The target is gluconokinase from Pseudomonadota.

Target sequence: MIVIIMGVAGSGKTTIGKQLAARLGCGFSDADEFHSEANKQKMARGIALDDEDRQPWLEAMRDAIKAQRKQGHDWVFACSALKRRYRQLLSGGDEQVMWVYLDGSEDLLLERLTKRAGHFFDPRLLRSQLQTLEAPREDEAIRVDITPSPEEIVETLMKRLSRAEASG

Starting nanobody (VHH), numbered sequentially like the target: QVKLQESGGGLVQPGESLTLSCAVSVRIGSIEAVGWYRQAPGKQREMVASITRDGSTEYLDSVKGRFTVSRDNTKNTVKLQMNSLKPEDTAIYYCNAYLDTWNDFKTYWGQGTQVTVSS

Folding the sequences together gives this model.
């Protein structure tokens, strides 16, 4: 079972992803692990990443997903994956890849980003991501409200993923 | 790596002006937002002014009309013009920058510069 947890910054992708992987007894990978050395150097130097930099990043993660699938491993990935085109590339047409969309209101997301930062978080940064987001359809992803605790969210996911896997 | 260095702080009288500068080690147009924050003794750090990549600005209500944030692309700096300074403006002023990694935001802070307005 390959699970990809998506959502904007502040939605809890890493927290939920790590807890879910622990419950499944499998590995966890964050999308930032798949940035090329060139991209890592750009980020360290504060140089903006461009569209040409995005393709190698997505392809590296797709290849990691395919590798885990080929080996028959369970694995959890966290990736913002804001556009449908990115999600289609990452899945590679494999319907056995399970998408989870962490869905939260702008107010809740901003509150969490502010607490995480320990100071005011500029809401224009979050709004830019929300404007980019092409929310998945109901048949594309398991949509989960982020208002409950991480533990409650993971319990809900364990039940829904077990049902979805049994149906497949 | 991204480095931020504040300058321009000092001791001034009420009603005077100061200009703070934040020198950024990388092109400022590559940063999603640069903000000025301040922290007075015993208080929480608060945002004073922010400017995004597209030039949009945001201000704390108590400084609107007195403070102006701007970019100087020639010098690769973000400036905070502080006019009509009041004793309540006394604080350490910090520069802050956000970089979008496409998966999250990465933040960088300067070390701060002291502004003191005599009472």
């Amino acid at each position: 079972m390959i699970v990809i947890i998506m959502g904007v910054a502040g939605s809890g992708k890493t927290t939920i992803g790590k807890q879910l992987a622990a419950r499944l007894g499998c590995g966890f990978s964050d999308a930032d692990e798949f940035h090329s050395e060139a991209n890592k150097q750009k980020m360290a130097r504060g140089i903006a990443l461009d569209d040409e930099d995005r393709q190698p990043w997505l392809e590296a993660m797709r290849d990691a997903i395919k590798a885990q699938r080929k080996q028959g491993h369970d694995w959890v990935f966290a990736c913002s994956a804001l556009k449908r085109r990115y999600r289609q590339l990452l899945s590679g047409g494999d319907e056995q890849v399970m998408w989870v969309y962490l869905d939260g209101s702008e107010d809740l997301l901003l509150e969490r980003l502010t607490k995480r930062a320990g100071h005011f978080f500029d809401p224009r940064l979050l709004r830019s991501q929300l404007q980019t987001l092409e929310a998945p359809r109901e048949d594309e992803a398991i949509r989960v409200d982020i208002t409950p605790s991480p533990e409650e969210i993971v319990e809900t996911l364990m039940k829904r993923l077990s049902r979805a896997e049994a149906s497949g | 790596q991204v480095k931020l260095q504040e300058s321009g702080g000092g001791l001034v009288q009420p009603g005077e002006s100061l200009t703070l500068s934040c020198a950024v080690s990388v092109r400022i147009g590559s940063i999603e937002a640069v903000g000025w924050y301040r922290q007075a003794p015993g208080k929480q750090r608060e945002m004073v002014a922010s400017i995004t990549r597209d030039g949009s600005t945001e201000y704390l209500d108590s400084v609107k009309g007195r403070f102006t944030v701007s970019r100087d692309n020639t010098k690769n700096t973000v400036k905070l013009q502080m006019n009509s300074l009041k004793p309540e403006d006394t604080a350490i002023y910090y520069c802050n920058a956000y970089l979008d990694t496409w998966n999250d935001f990465k933040t960088y802070w300067g070390q701060g510069t002291q502004v003191t307005v005599s009472s």

All structures and effects on binding described here are computed, and none has been measured.

## Variant 1: positions 98 and 105

Substituting Tyr98 to Leu and Phe105 to Leu in the binder's CDR3 lowers predicted affinity. Both leucines still meet the target's Phe121 and Leu125, but position 105 exchanges its contact with target Gln129 for a backbone hydrogen bond to Arg116. The pose shifts, and despite new contacts elsewhere, framework Tyr37 loses the target's His119 and Phe120. Aromatic rings may fill this hydrophobic patch better. The starting design remains the template, the best design so far on which each variant is built.

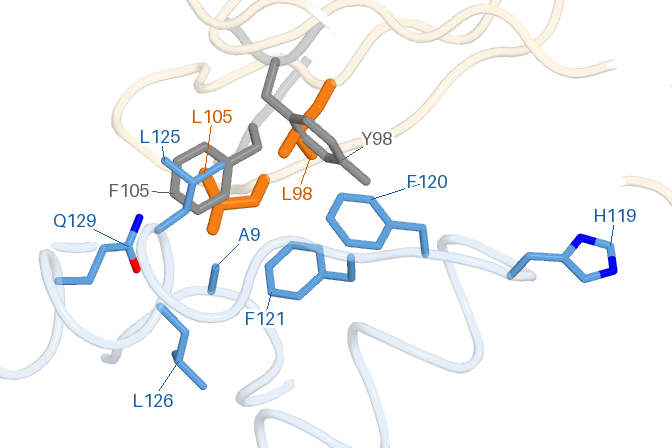
Tyr98 to Leu and Phe105 to Leu near target Phe121, Leu125 and Gln129, with old side chains in gray, new ones in orange and target residues in blue. The close-ups each come from a single predicted structure, whose polar contacts are dashed; a bond that most other predictions lack is treated as absent in the text.

## Variant 2: positions 27 and 53

Arg27 to Met in CDR1 with Arg53 to Gly in CDR2 is expected to reduce affinity. Met27 only grazes target Gly46, as the arginine does, while Gly53 gives up a marginal contact with target Ala48. Elsewhere, binder Ala33 and Trp109 lose packing and Tyr37 loses its hydrogen bond, so the cost may be indirect.

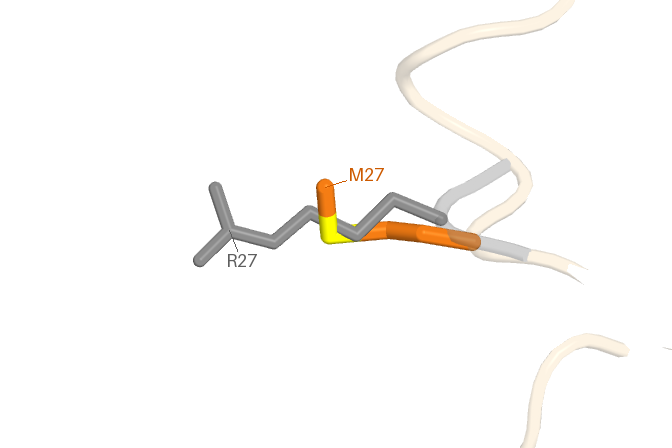
Arg27 to Met, with no target residue close enough to be drawn.

## Variant 3: positions 26 and 100

With Val26 to Asn and Asp100 to Pro, the binder is far less likely to bind, by the model. In the template, Val26 rests against target Gly46 and Asp100 brushes Gln129. The variant cannot be placed reliably, so its contacts are unknown. Proline may distort CDR3, though the polar replacement for valine could also contribute.

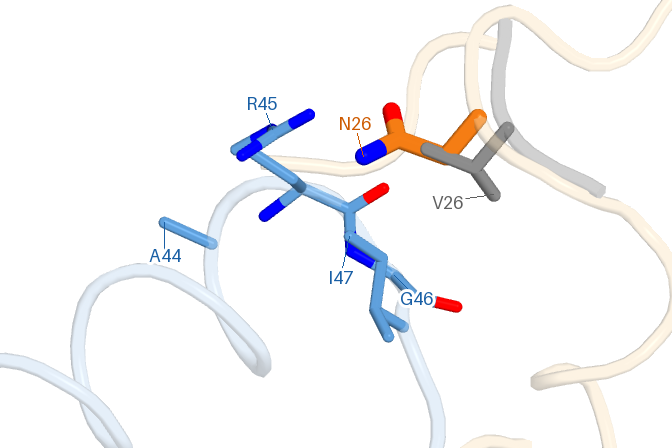
Val26 to Asn near target Arg45 and Gly46, with the variant laid onto the template's pose.

## Variant 4: positions 53 and 98

Predicted binding is reduced by Arg53 to Ser together with Tyr98 to Pro. Ser53 makes no lasting contact, and Pro98 keeps target Leu125 but no longer reaches Phe121. Binder Ser50 and Ser56 also lose hydrogen bonds to the target's Asp122 and Arg124. As in variant 1, the result is consistent with a preference for an aromatic ring at 98.

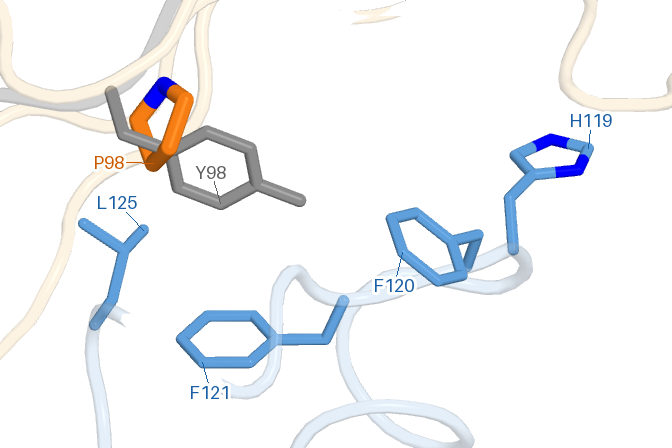
Tyr98 to Pro beside target Phe121 and Leu125.

## Variant 5: positions 101 and 105

When CDR3 takes Thr101 to Tyr and Phe105 to His, predicted affinity falls sharply. The template's Thr101 hydrogen-bonds to target Asp32 and His35, and Phe105 sits against Ala9, Phe121, Leu125 and Gln129. No dependable pose emerges for the variant. Tyrosine may be too bulky for the threonine's site, and histidine too polar for the largely hydrophobic patch.

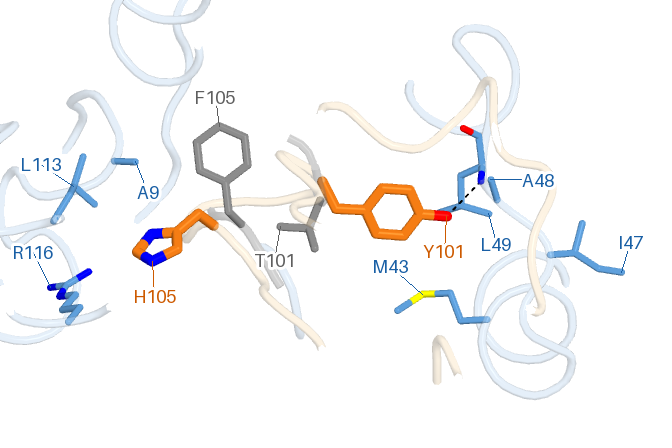
Thr101 to Tyr and Phe105 to His, with target residues including Ala9, Met43, Leu49 and Arg116.

## Variant 6: positions 30 and 51

Ser30 to Asn and Ile51 to Leu leave predicted binding essentially unchanged. Position 30 moves its packing from target Ala48 to Gly46 and Ile47, apparently an even trade. Position 51 stays at the fringe of target Arg124, and binder Ser56 loses a hydrogen bond to that arginine. The template is retained.

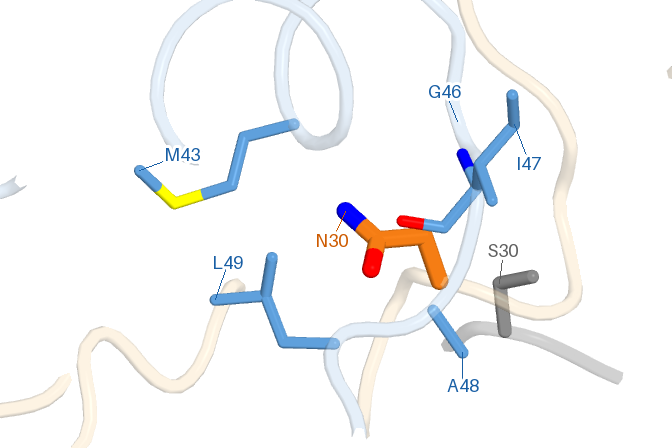
Ser30 to Asn beside target Gly46, Ile47 and Ala48.

## Variant 7: positions 102 and 107

Trp102 to Gly combined with Thr107 to Glu is expected to enhance affinity. Glycine keeps the backbone hydrogen bond to target Ser80 but surrenders the tryptophan's packing on His35, Leu49, Asp50, Asp53, Arg54 and Trp57. Binder Asn103 now reaches that Trp57. Whereas Thr107 has no stable partner, the longer Glu107 lies against target His119 and hydrogen-bonds to it. These gains may offset the lost ring, although the two substitutions are not tested separately. This variant becomes the template.

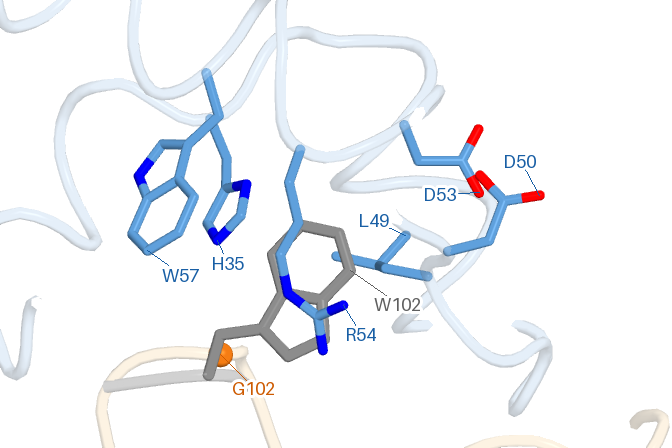
Trp102 to Gly among target His35, Leu49, Arg54 and Trp57.

## Variant 8: positions 32 and 96

Predicted affinity falls with Glu32 to Phe and Asn96 to Gly. Phe32 turns a glancing contact with target Leu125 into packing on Leu125 and Ser128, while Gly96 loses a faint contact with His119. However, binder Ala33 comes off Leu125, and Tyr37 separates from the target's His119 and Phe120. The added ring seems not to compensate for these losses.

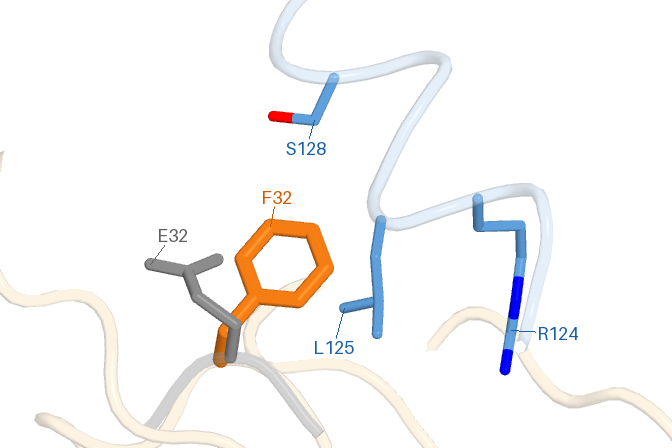
Glu32 to Phe near target Arg124, Leu125 and Ser128.

## Variant 9: positions 31 and 56

The model rates a binder carrying Ile31 to Leu and Ser56 to Asp as more likely to bind. In CDR2, Asp56 keeps the backbone hydrogen bond to target Arg124 and replaces the serine's side-chain hydrogen bond with a salt bridge. Leu31 gains only a light touch on target Gly46. Charge pairing is thus the likelier cause, even though binder Ala33 loses Leu125 and Ser50 loses Asp122. Both substitutions enter the template.

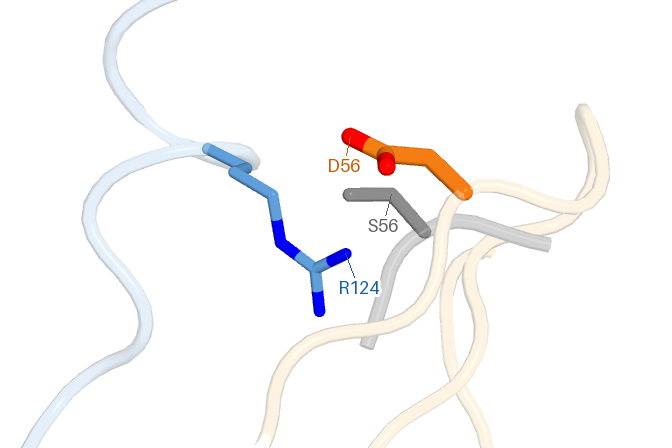
Ser56 to Asp next to target Arg124.

## Variant 10: positions 50, 52, 56 and 104

Ser50 to Arg, Thr52 to Glu, Asp56 to Glu and Asp104 to Ser together reduce predicted binding greatly. In the template, the three CDR2 residues all engage target Arg124, and Asp104 forms a salt bridge with target Arg116. The model finds no convincing arrangement for the variant. Longer side chains may crowd Arg124, Arg50 may repel it, and serine cannot supply the charge that pairs with Arg116.

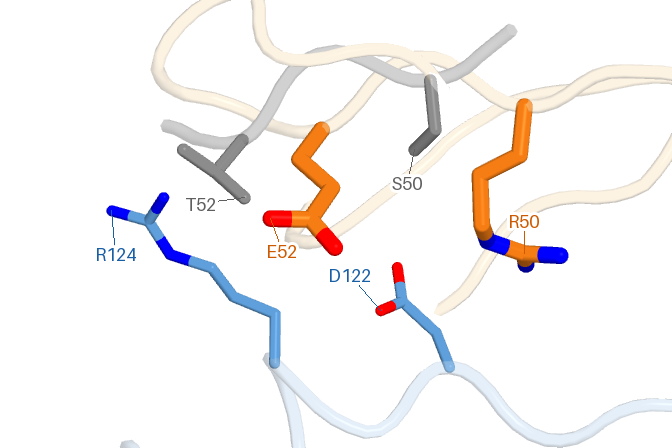
Ser50 to Arg and Thr52 to Glu near target Asp122 and Arg124.

## Variant 11: positions 26, 30, 103 and 105

The combination of Val26 to His, Ser30 to Asn, Asn103 to Asp and Phe105 to Leu is expected to reduce affinity. Asn103 hydrogen-bonds to target Asp30 and Ser80, whereas Asp103 brings a negative charge close to the target's Asp30 and Asp32, which probably repel it. Leu105 loses target Phe121 and Leu125, and His26 loosens the valine's packing on Arg45 and Gly46. New backbone hydrogen bonds, including one from Asn30 to target Leu49, apparently fail to make up the difference.

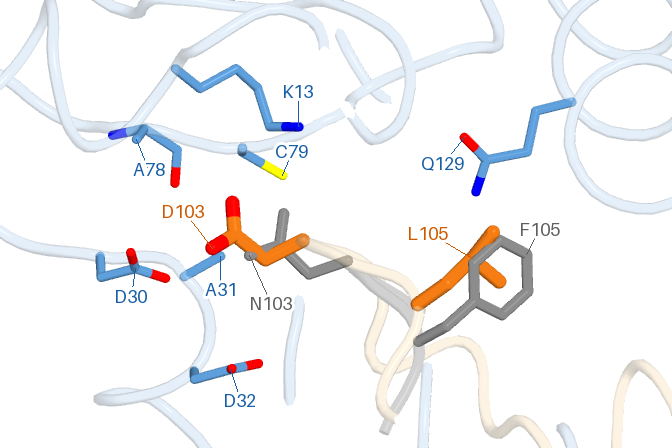
Asn103 to Asp and Phe105 to Leu, with target Lys13, Asp30, Asp32 and Gln129.

## Variant 12: positions 58, 99, 102 and 106

With Glu58 to Asp, Leu99 to Arg, Gly102 to Trp and Lys106 to Glu, predicted affinity rises. The restored tryptophan again packs against target His35, Leu49, Asp53, Arg54 and Trp57, now with Glu107 also in place. Arg99 preserves the leucine's packing on target Met43 and adds a hydrogen bond to its backbone, though it leaves Gly46. Asp58 draws back from target Arg124, and position 106 stays off the interface. The gain plausibly comes from Trp102 and Arg99, which would suggest that variant 7 improves despite its glycine. All four substitutions are carried forward.

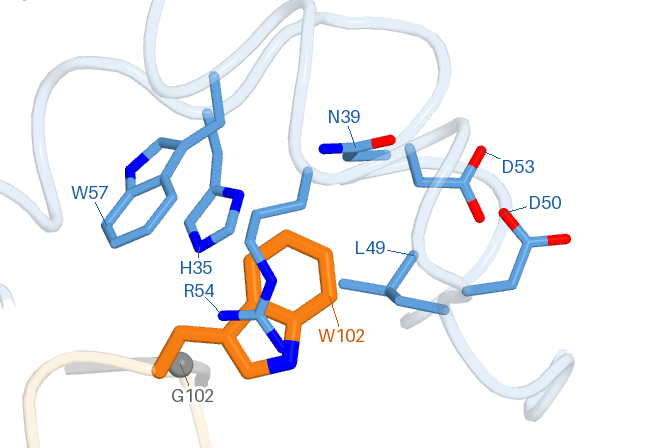
Gly102 to Trp among target His35, Leu49, Asp53, Arg54 and Trp57.

## Variant 13: positions 32, 56, 57 and 104

A large fall in predicted affinity follows Glu32 to Asn, Asp56 to Glu, Thr57 to Leu and Asp104 to Thr. Glu56 still contacts target Arg124 but forms no salt bridge, and Thr104 loses the bridge to target Arg116. Binder positions 32 and 57 remain peripheral. The missing charge pairs are the probable explanation, and the behavior of Glu56 suggests that length matters as well as charge.

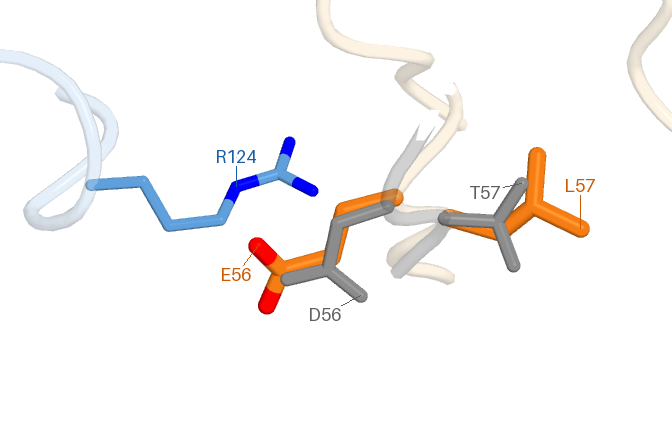
Asp56 to Glu and Thr57 to Leu beside target Arg124.

## Variant 14: positions 56 and 103

Asp56 to Tyr paired with Asn103 to Pro is expected to reduce affinity severely. The template's Asp56 pairs with target Arg124, and Asn103 hydrogen-bonds to target Lys13, Asp30 and Ser80. The variant's placement is too uncertain to give contacts. Tyrosine lacks the negative charge and proline has no hydrogen-bond donor, so either could be responsible.

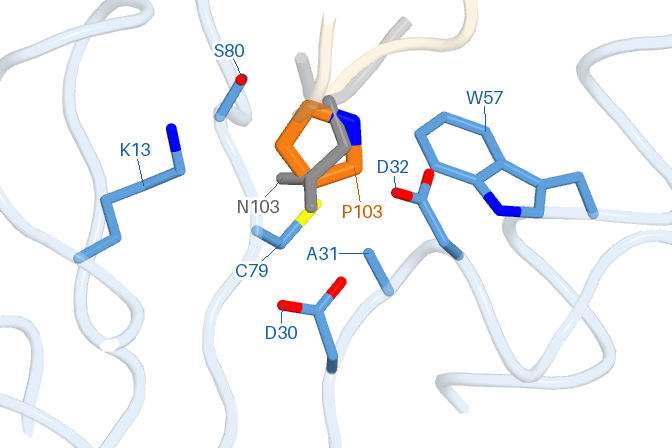
Asn103 to Pro near target Lys13, Asp30 and Ser80, with the variant laid onto the template's pose.

## Variant 15: positions 53 and 99

Arg53 to Met and Arg99 to Gly make the binder less likely to bind, by the model. Gly99 loses both the packing and the hydrogen bond with target Met43, and Met53 loses the slight contact with Ala48. Binder Trp102 adds only a contact with target Asp50. The loss at Met43 is the clearer explanation, but every variant replacing Arg53 fares worse, so that position may matter too.

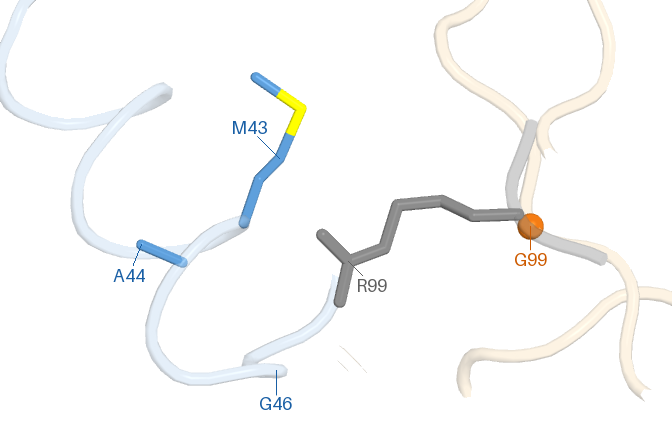
Arg99 to Gly near target Met43, Ala44 and Gly46.

## Final design and target preferences

Variant 12 is the best design overall, with a confidently modelled interface and predicted binding far improved over the start. It carries Ile31 to Leu, Ser56 to Asp, Glu58 to Asp, Leu99 to Arg, Lys106 to Glu and Thr107 to Glu.

Final sequence: QVKLQESGGGLVQPGESLTLSCAVSVRIGSLEAVGWYRQAPGKQREMVASITRDGDTDYLDSVKGRFTVSRDNTKNTVKLQMNSLKPEDTAIYYCNAYRDTWNDFEEYWGQGTQVTVSS

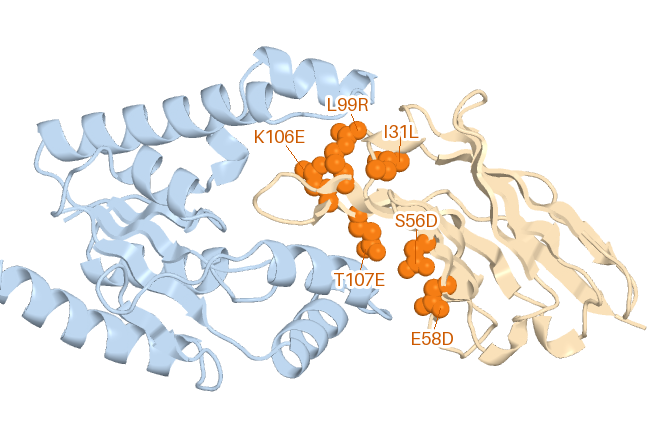
The final complex, with the target in pale blue, the binder in pale orange and side chains that differ from the start as orange spheres.

Because the substitutions come in groups, preferences at single positions are inferences. The predictions favor an interface carried mainly by CDR3, with aromatic Tyr98 and Phe105 on the target's Phe121 and Leu125. Trp102 packs broadly around target Trp57, though it appears dispensable. Small, neutral, polar residues suit binder positions 101 and 103 beside the target's Asp30 and Asp32, and a long side chain such as Arg99 reaches Met43.

Acidic binder residues are favored at three sites: Asp56 with target Arg124, Asp104 with Arg116 and Glu107 with His119. Compact Ser50 and Thr52 also engage Arg124, framework Tyr37 holds the target's His119 and Phe120, and Val26 rests on Gly46.

The predictions argue against negative charge at binder position 103, loss of aspartate at 56 or 104, bulky residues at 50, 52 or 101, proline at 98, 100 or 103, and added packing that comes at the expense of Tyr37's contacts.